Researcher: What surface does this nanobody cover on its target, adenosylmethionine decarboxylase from Gammaproteobacteria?

Target: MDDFGYHTIWDITGADARLLKDAPALHDFFLSTLQRSRFTVLDHLTHKFNAGGEGVTGLYLLSESHLSYHTYPESHYISIDIYTCGSNNLSINEGIRGFFGGDVKVKSRTLLRGSNVVVTTEVENETCQ

Starting nanobody: QVQLVESGGGLVQSGDSLRLSCTASGRPISSFILGWYRQAPGKRRELVADIIGVSFTNYADSVKGRFTISRDNTKDTVYLQMNSLKPEDTAVYYCNAGRLSTGEDYWGKGTQVTVSS

Modeller: It covers a mostly helical patch mixing aromatic and charged side chains. The binder's CDR2 loop lies against target Phe29, Arg36, Gly98 and Phe99, while CDR3 meets target Pro24, His27 and Asp28. Numbering is sequential along each chain, rather than by an antibody scheme. All structures and outcomes here are computed predictions, not measurements.

Researcher: What happens if the binder takes serine 31 to alanine, valine 54 to glutamate and serine 55 to tyrosine?

Modeller: The variant is predicted to diminish binding, and has no reliable placement. Ser31 in CDR1 only grazed the target, but Val54 and Ser55 in CDR2 made backbone hydrogen bonds to target Gly98. Added charge and bulk may disturb that close approach.

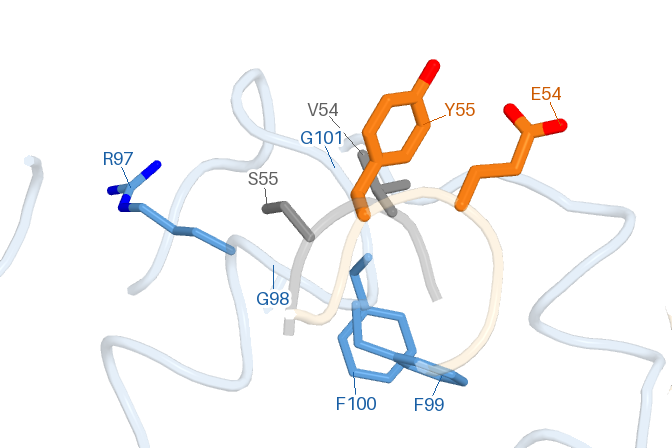
Valine 54 to glutamate and serine 55 to tyrosine near target Gly98 and Phe99, with old side chains gray, new ones orange and target residues blue. These views use one predicted model apiece and draw its polar contacts as dashes; the description keeps to bonds found in a majority of the models.

Researcher: How about valine 54 to proline with serine 101 to tryptophan?

Modeller: That pair is predicted to boost binding and becomes the running best. In CDR3, Trp101 keeps serine's contacts with target Pro24, His27 and Asp28, and its broad ring also reaches Ala23 and Thr46. Pro54, lacking an amide hydrogen, touches target Phe99 but loses valine's backbone hydrogen bonds, so tryptophan is the likelier contributor.

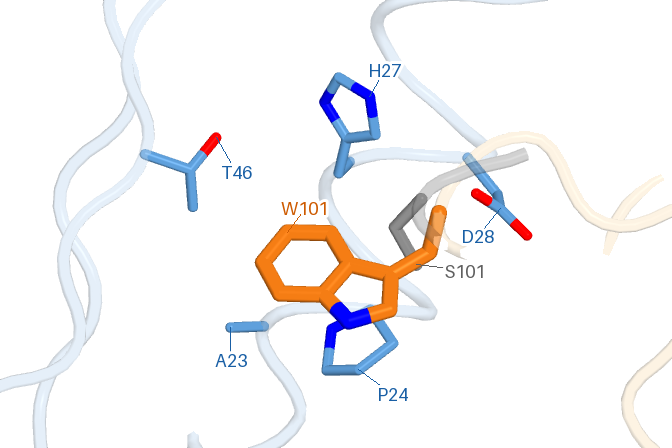
Serine 101 to tryptophan beside target Ala23, Pro24, His27 and Thr46.

Researcher: And glycine 53 to asparagine with tryptophan 101 to tyrosine?

Modeller: Predicted binding diminishes sharply, and the complex becomes uncertain. Tyrosine may cover less of the patch around target His27. Binder Gly53 only skimmed target Phe99, but glycine allows backbone turns that CDR2 may need.

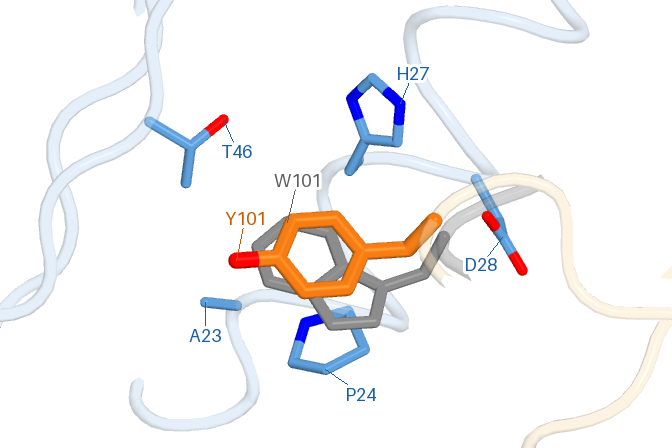
Tryptophan 101 to tyrosine near target Pro24 and His27.

Researcher: Glycine 53 to tyrosine with arginine 99 to tyrosine?

Modeller: These are predicted to diminish binding greatly, leaving no dependable arrangement. Binder Arg99 only brushed target Pro24, Ala25 and Asp28, and Gly53 was similarly peripheral, so the old contacts don't explain the loss.

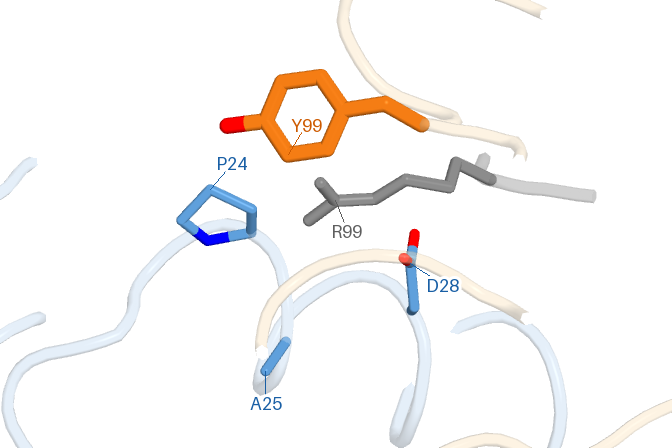
Arginine 99 to tyrosine near target Pro24, Ala25 and Asp28.

Researcher: What about phenylalanine 56 to asparagine and tryptophan 101 to serine?

Modeller: The prediction is greatly diminished binding, with the nanobody's position unresolved. Binder Phe56 rested on target Phe29, Gly95 and Gly98, where glycines leave room for a flat ring. Small polar residues probably replace neither that packing nor tryptophan's.

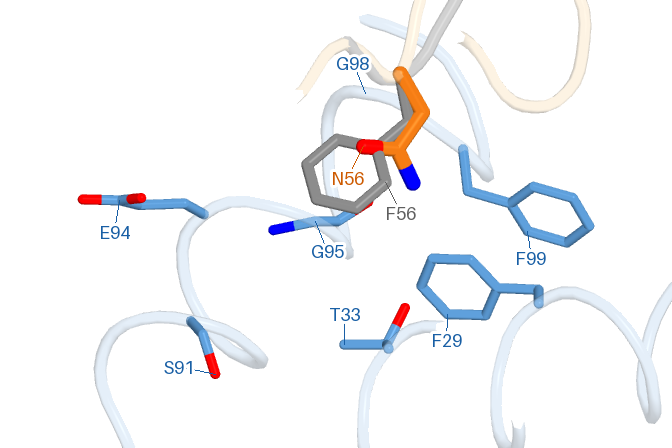
Phenylalanine 56 to asparagine, laid onto the earlier design's pose, near target Phe29, Gly95 and Gly98.

Researcher: Suppose we take proline 54 to threonine, serine 55 to threonine and phenylalanine 56 to leucine?

Modeller: Binding is predicted to diminish steeply, and no convincing complex emerges. This stretch touched target Phe29, Gly98 and Phe99. Branched threonines could strain the loop, and leucine lacks a flat face, but their effects can't be separated.

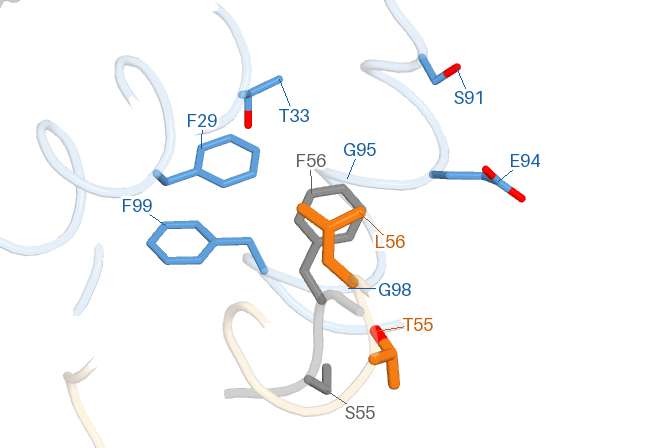
Phenylalanine 56 to leucine and serine 55 to threonine near target Phe29 and Gly98.

Researcher: Isoleucine 52 to leucine, proline 54 to valine and leucine 100 to threonine?

Modeller: Together they are predicted to boost binding greatly, giving a new running best. Ile52 touched target Phe29; leucine, branching farther out, also reaches Ala25, Asp28 and Phe99. Restored Val54 regains a backbone hydrogen bond to target Phe99 and lies against Phe100 and Gly101.

Binder Thr100 trades leucine's packing on target Asp28, Leu31 and Ser32 for His27. It keeps the backbone bond to Asp28 and adds a side-chain hydrogen bond, as a hydroxyl suits a carboxylate. Binder Trp101 loses its bond to Asp28, while the Thr57 backbone gains one to target Arg36. No single mutation can take the credit.

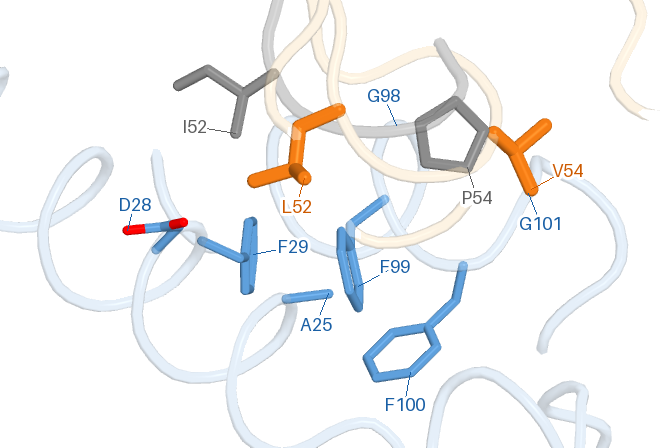
Isoleucine 52 to leucine and proline 54 to valine near target Ala25, Phe29 and Phe99.

Researcher: Phenylalanine 56 to leucine with asparagine 58 to aspartate?

Modeller: This variant is predicted to diminish binding substantially. Asp58 turns asparagine's packing against target Arg36 into a salt bridge, but binder Thr57 loses its hydrogen bond there. Leu56 keeps target Phe29, Gly98 and Phe99 while dropping Ser32, Arg36 and Gly95. Charge pairing apparently cannot make up for those losses.

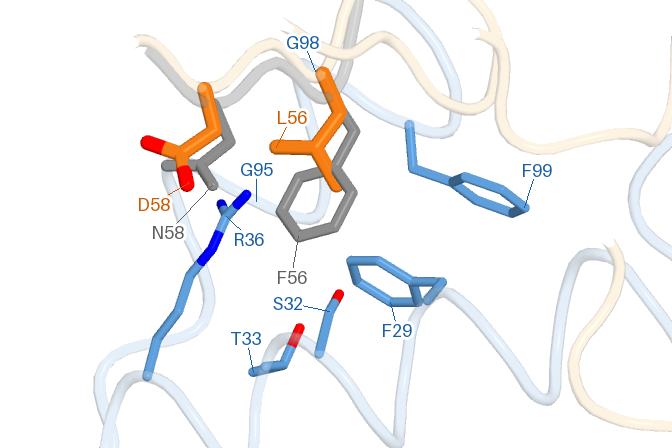
Phenylalanine 56 to leucine and asparagine 58 to aspartate near target Phe29 and Arg36.

Researcher: What of aspartate 50 to threonine, serine 55 to arginine and glycine 98 to threonine?

Modeller: They diminish predicted binding. Thr50 loses aspartate's faint contact with target Arg36, while binder position 98 still only grazes target Asp28. Arg55 keeps the backbone bond to target Gly98, swapping serine's side-chain bond for packing. Binder Phe56 loses its packing on that glycine, perhaps through crowding.

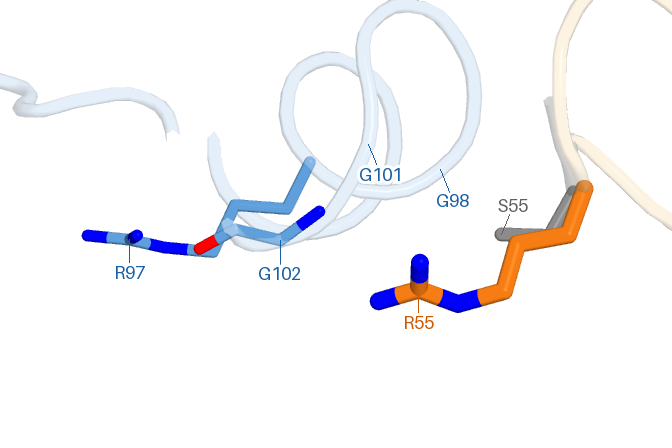
Serine 55 to arginine near target Arg97 and Gly98.

Researcher: Isoleucine 33 to histidine, glycine 53 to tryptophan and tryptophan 101 to serine?

Modeller: Binding is expected to diminish markedly, with no trustworthy docking. Ile33 in CDR1 leaned on target Asp28, and Gly53 skirted target Leu19 and Phe99. Larger residues may not fit there, while serine removes the ring beside target His27.

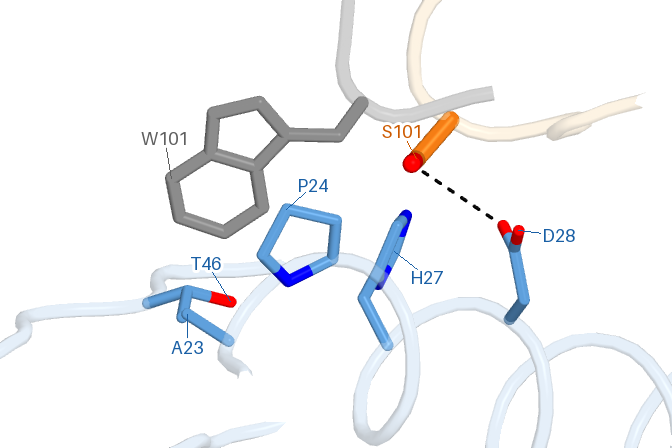
Tryptophan 101 to serine near target Pro24, His27 and Thr46.

Researcher: And valine 54 to methionine, phenylalanine 56 to threonine and tryptophan 101 to serine?

Modeller: A large drop in binding is predicted, and the placement is doubtful. Both loops lose an aromatic ring, over target Phe29 and His27 respectively. That could mask whatever methionine does in valine's spot beside target Phe99.

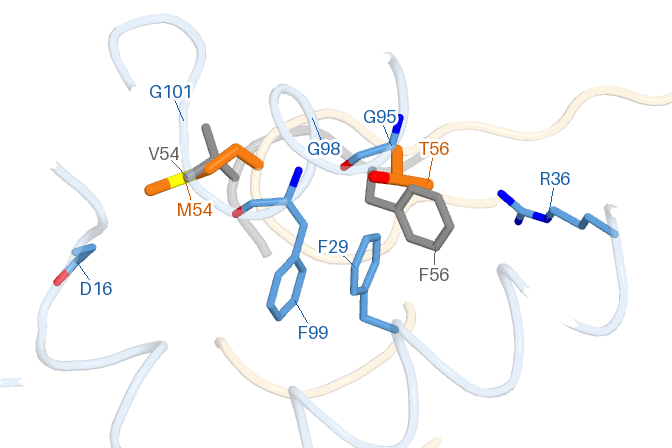
Phenylalanine 56 to threonine and valine 54 to methionine near target Phe29, Phe99 and Gly101.

Researcher: How do arginine 99 to proline and threonine 100 to asparagine fare?

Modeller: They are predicted to diminish binding severely, without a settled complex. Binder Arg99 lay against target Pro24, and Thr100 hydrogen-bonded to target Asp28. Proline may bend CDR3 away, and asparagine may not match the hydroxyl's geometry.

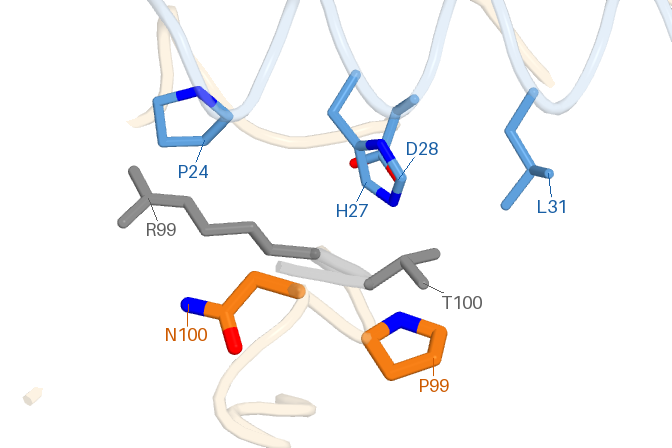
Threonine 100 to asparagine and arginine 99 to proline, laid onto the earlier design's pose, near target Pro24 and Asp28.

Researcher: Serine 55 to alanine with asparagine 58 to glutamine?

Modeller: The pair is predicted to boost binding and takes over as the running best. Ala55 loses serine's side-chain bond to target Gly98 but keeps the backbone one, suggesting the hydroxyl is dispensable. Gln58 rests against target Arg36, as asparagine did. Binder Ser31 gains a hydrogen bond to target Asp22, so a subtle repositioning may explain the improvement.

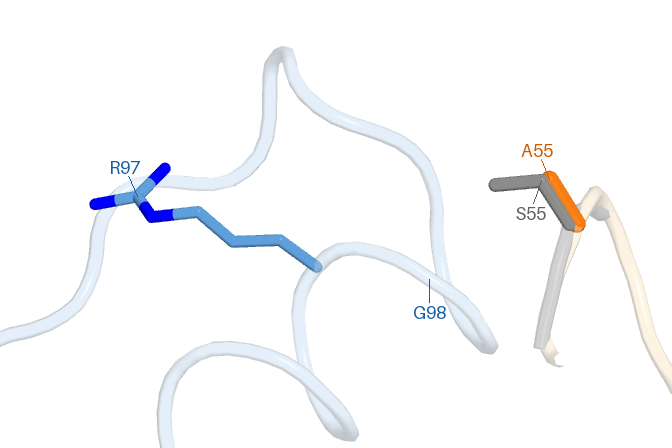
Serine 55 to alanine beside target Arg97 and Gly98.

Researcher: Serine 31 to arginine, isoleucine 33 to tyrosine and glutamine 58 to glutamate?

Modeller: Predicted binding is much diminished, and the orientation is unclear. Arginine and glutamate complement the charges of target Asp22 and Arg36, which Ser31 and Gln58 contacted. However, arginine and tyrosine may be too bulky for CDR1, where Ile33 already touched target Asp28.

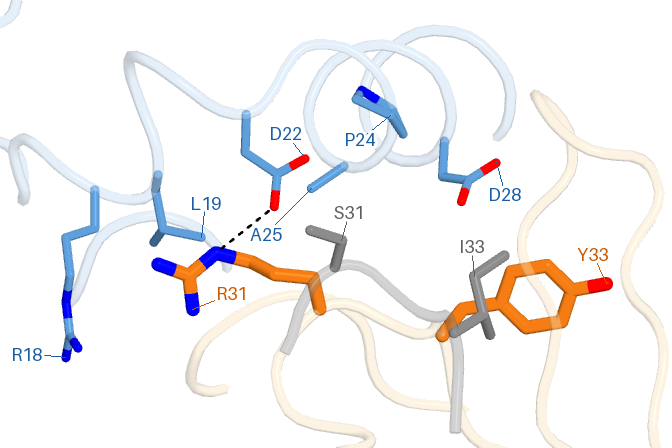
Serine 31 to arginine and isoleucine 33 to tyrosine near target Asp22 and Asp28.

Researcher: Isoleucine 33 to valine with glycine 53 to aspartate?

Modeller: These are predicted to diminish binding heavily, leaving no credible fit. Valine shortens the side chain that met target Asp28. Aspartate puts charge near hydrophobic target Leu19 and Phe99, though the varied replacements at binder position 53 suggest trouble with side chains generally.

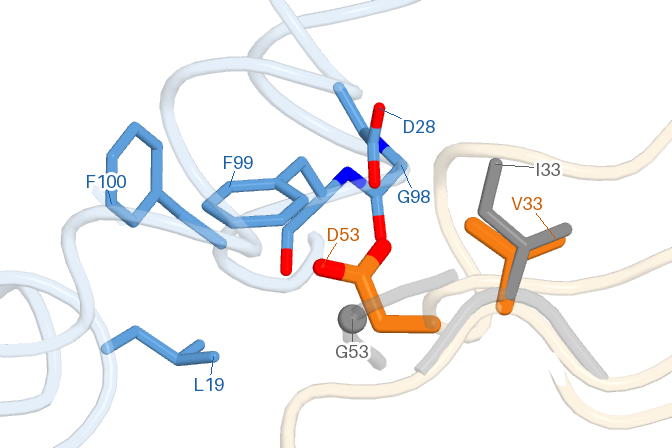
Glycine 53 to aspartate and isoleucine 33 to valine, laid onto the earlier design's pose, near target Leu19, Asp28 and Phe99.

Researcher: Leucine 52 to isoleucine with phenylalanine 56 to tryptophan?

Modeller: The expected result is strongly diminished binding. Ile52 loses target Ala25 and Asp28, while Trp56 gains packing on Thr33 and Gly98 but leaves Phe99. Binder Asp50 forms a salt bridge with target Arg36, yet Thr57 loses its bond there and Thr100 leaves target His27. The larger ring may shift the whole interface.

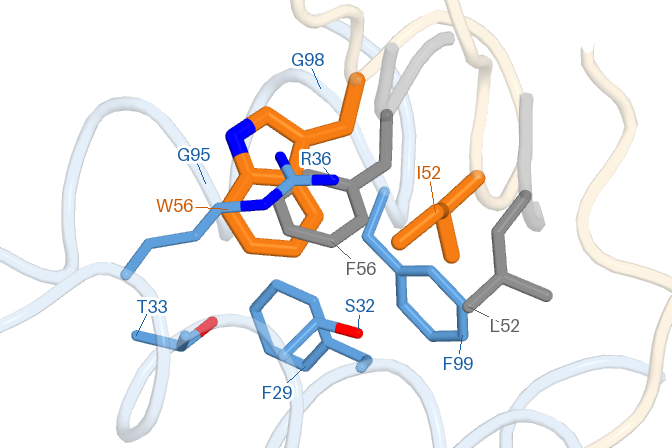
Phenylalanine 56 to tryptophan and leucine 52 to isoleucine near target Phe29, Thr33 and Phe99.

Researcher: And leucine 52 to isoleucine with glutamine 58 to aspartate?

Modeller: That is predicted to diminish binding. Ile52 again misses target Ala25, and binder Phe56 loses target Ser32. Asp58 touches target Arg36 as glutamine did, without forming a salt bridge. Leucine's shape seems the better match, though aspartate may share the blame.

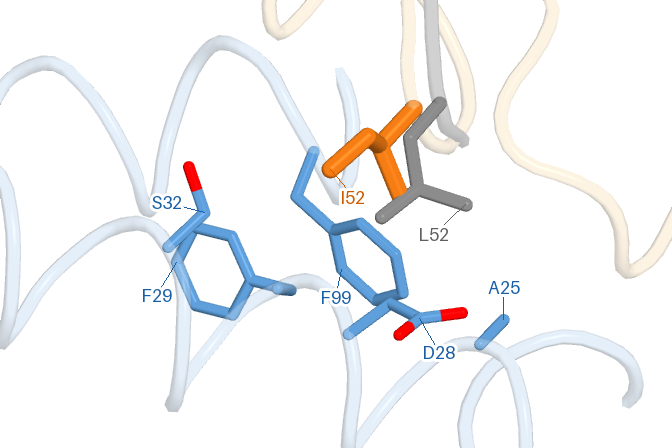
Leucine 52 to isoleucine near target Ala25, Asp28 and Phe29.

Researcher: Which design comes out best overall?

Modeller: The one combining isoleucine 52 to leucine, serine 55 to alanine, asparagine 58 to glutamine, leucine 100 to threonine and serine 101 to tryptophan. It is predicted to bind far better than the start, with moderate confidence in the interface.

Its sequence: QVQLVESGGGLVQSGDSLRLSCTASGRPISSFILGWYRQAPGKRRELVADILGVAFTQYADSVKGRFTISRDNTKDTVYLQMNSLKPEDTAVYYCNAGRTWTGEDYWGKGTQVTVSS

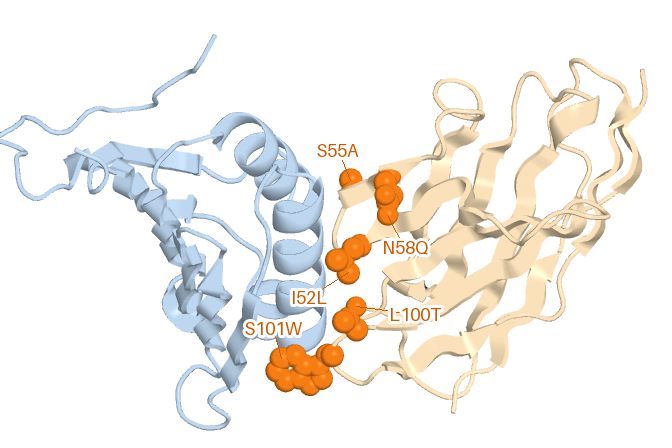
The whole final complex, target pale blue and binder pale orange, with side chains that differ from the start as orange spheres.

Researcher: What does this target want from a binder?

Modeller: The predictions favor hydrophobic Leu52 and aromatic Phe56 over target Phe29 and Phe99, with Val54 and small Ala55 pairing their backbones with target Phe99 and Gly98. Target Arg36 suits the binder's Thr57 backbone and a neutral Gln58. In CDR3, they favor Thr100's hydroxyl at target Asp28 and Trp101's broad ring across target Ala23, Pro24, His27 and Thr46.

They disfavor replacing binder Gly53, Ile33 or Phe56, shrinking Trp101, or putting an acid at position 58. Because mutations always came in groups, each of these preferences remains an inference.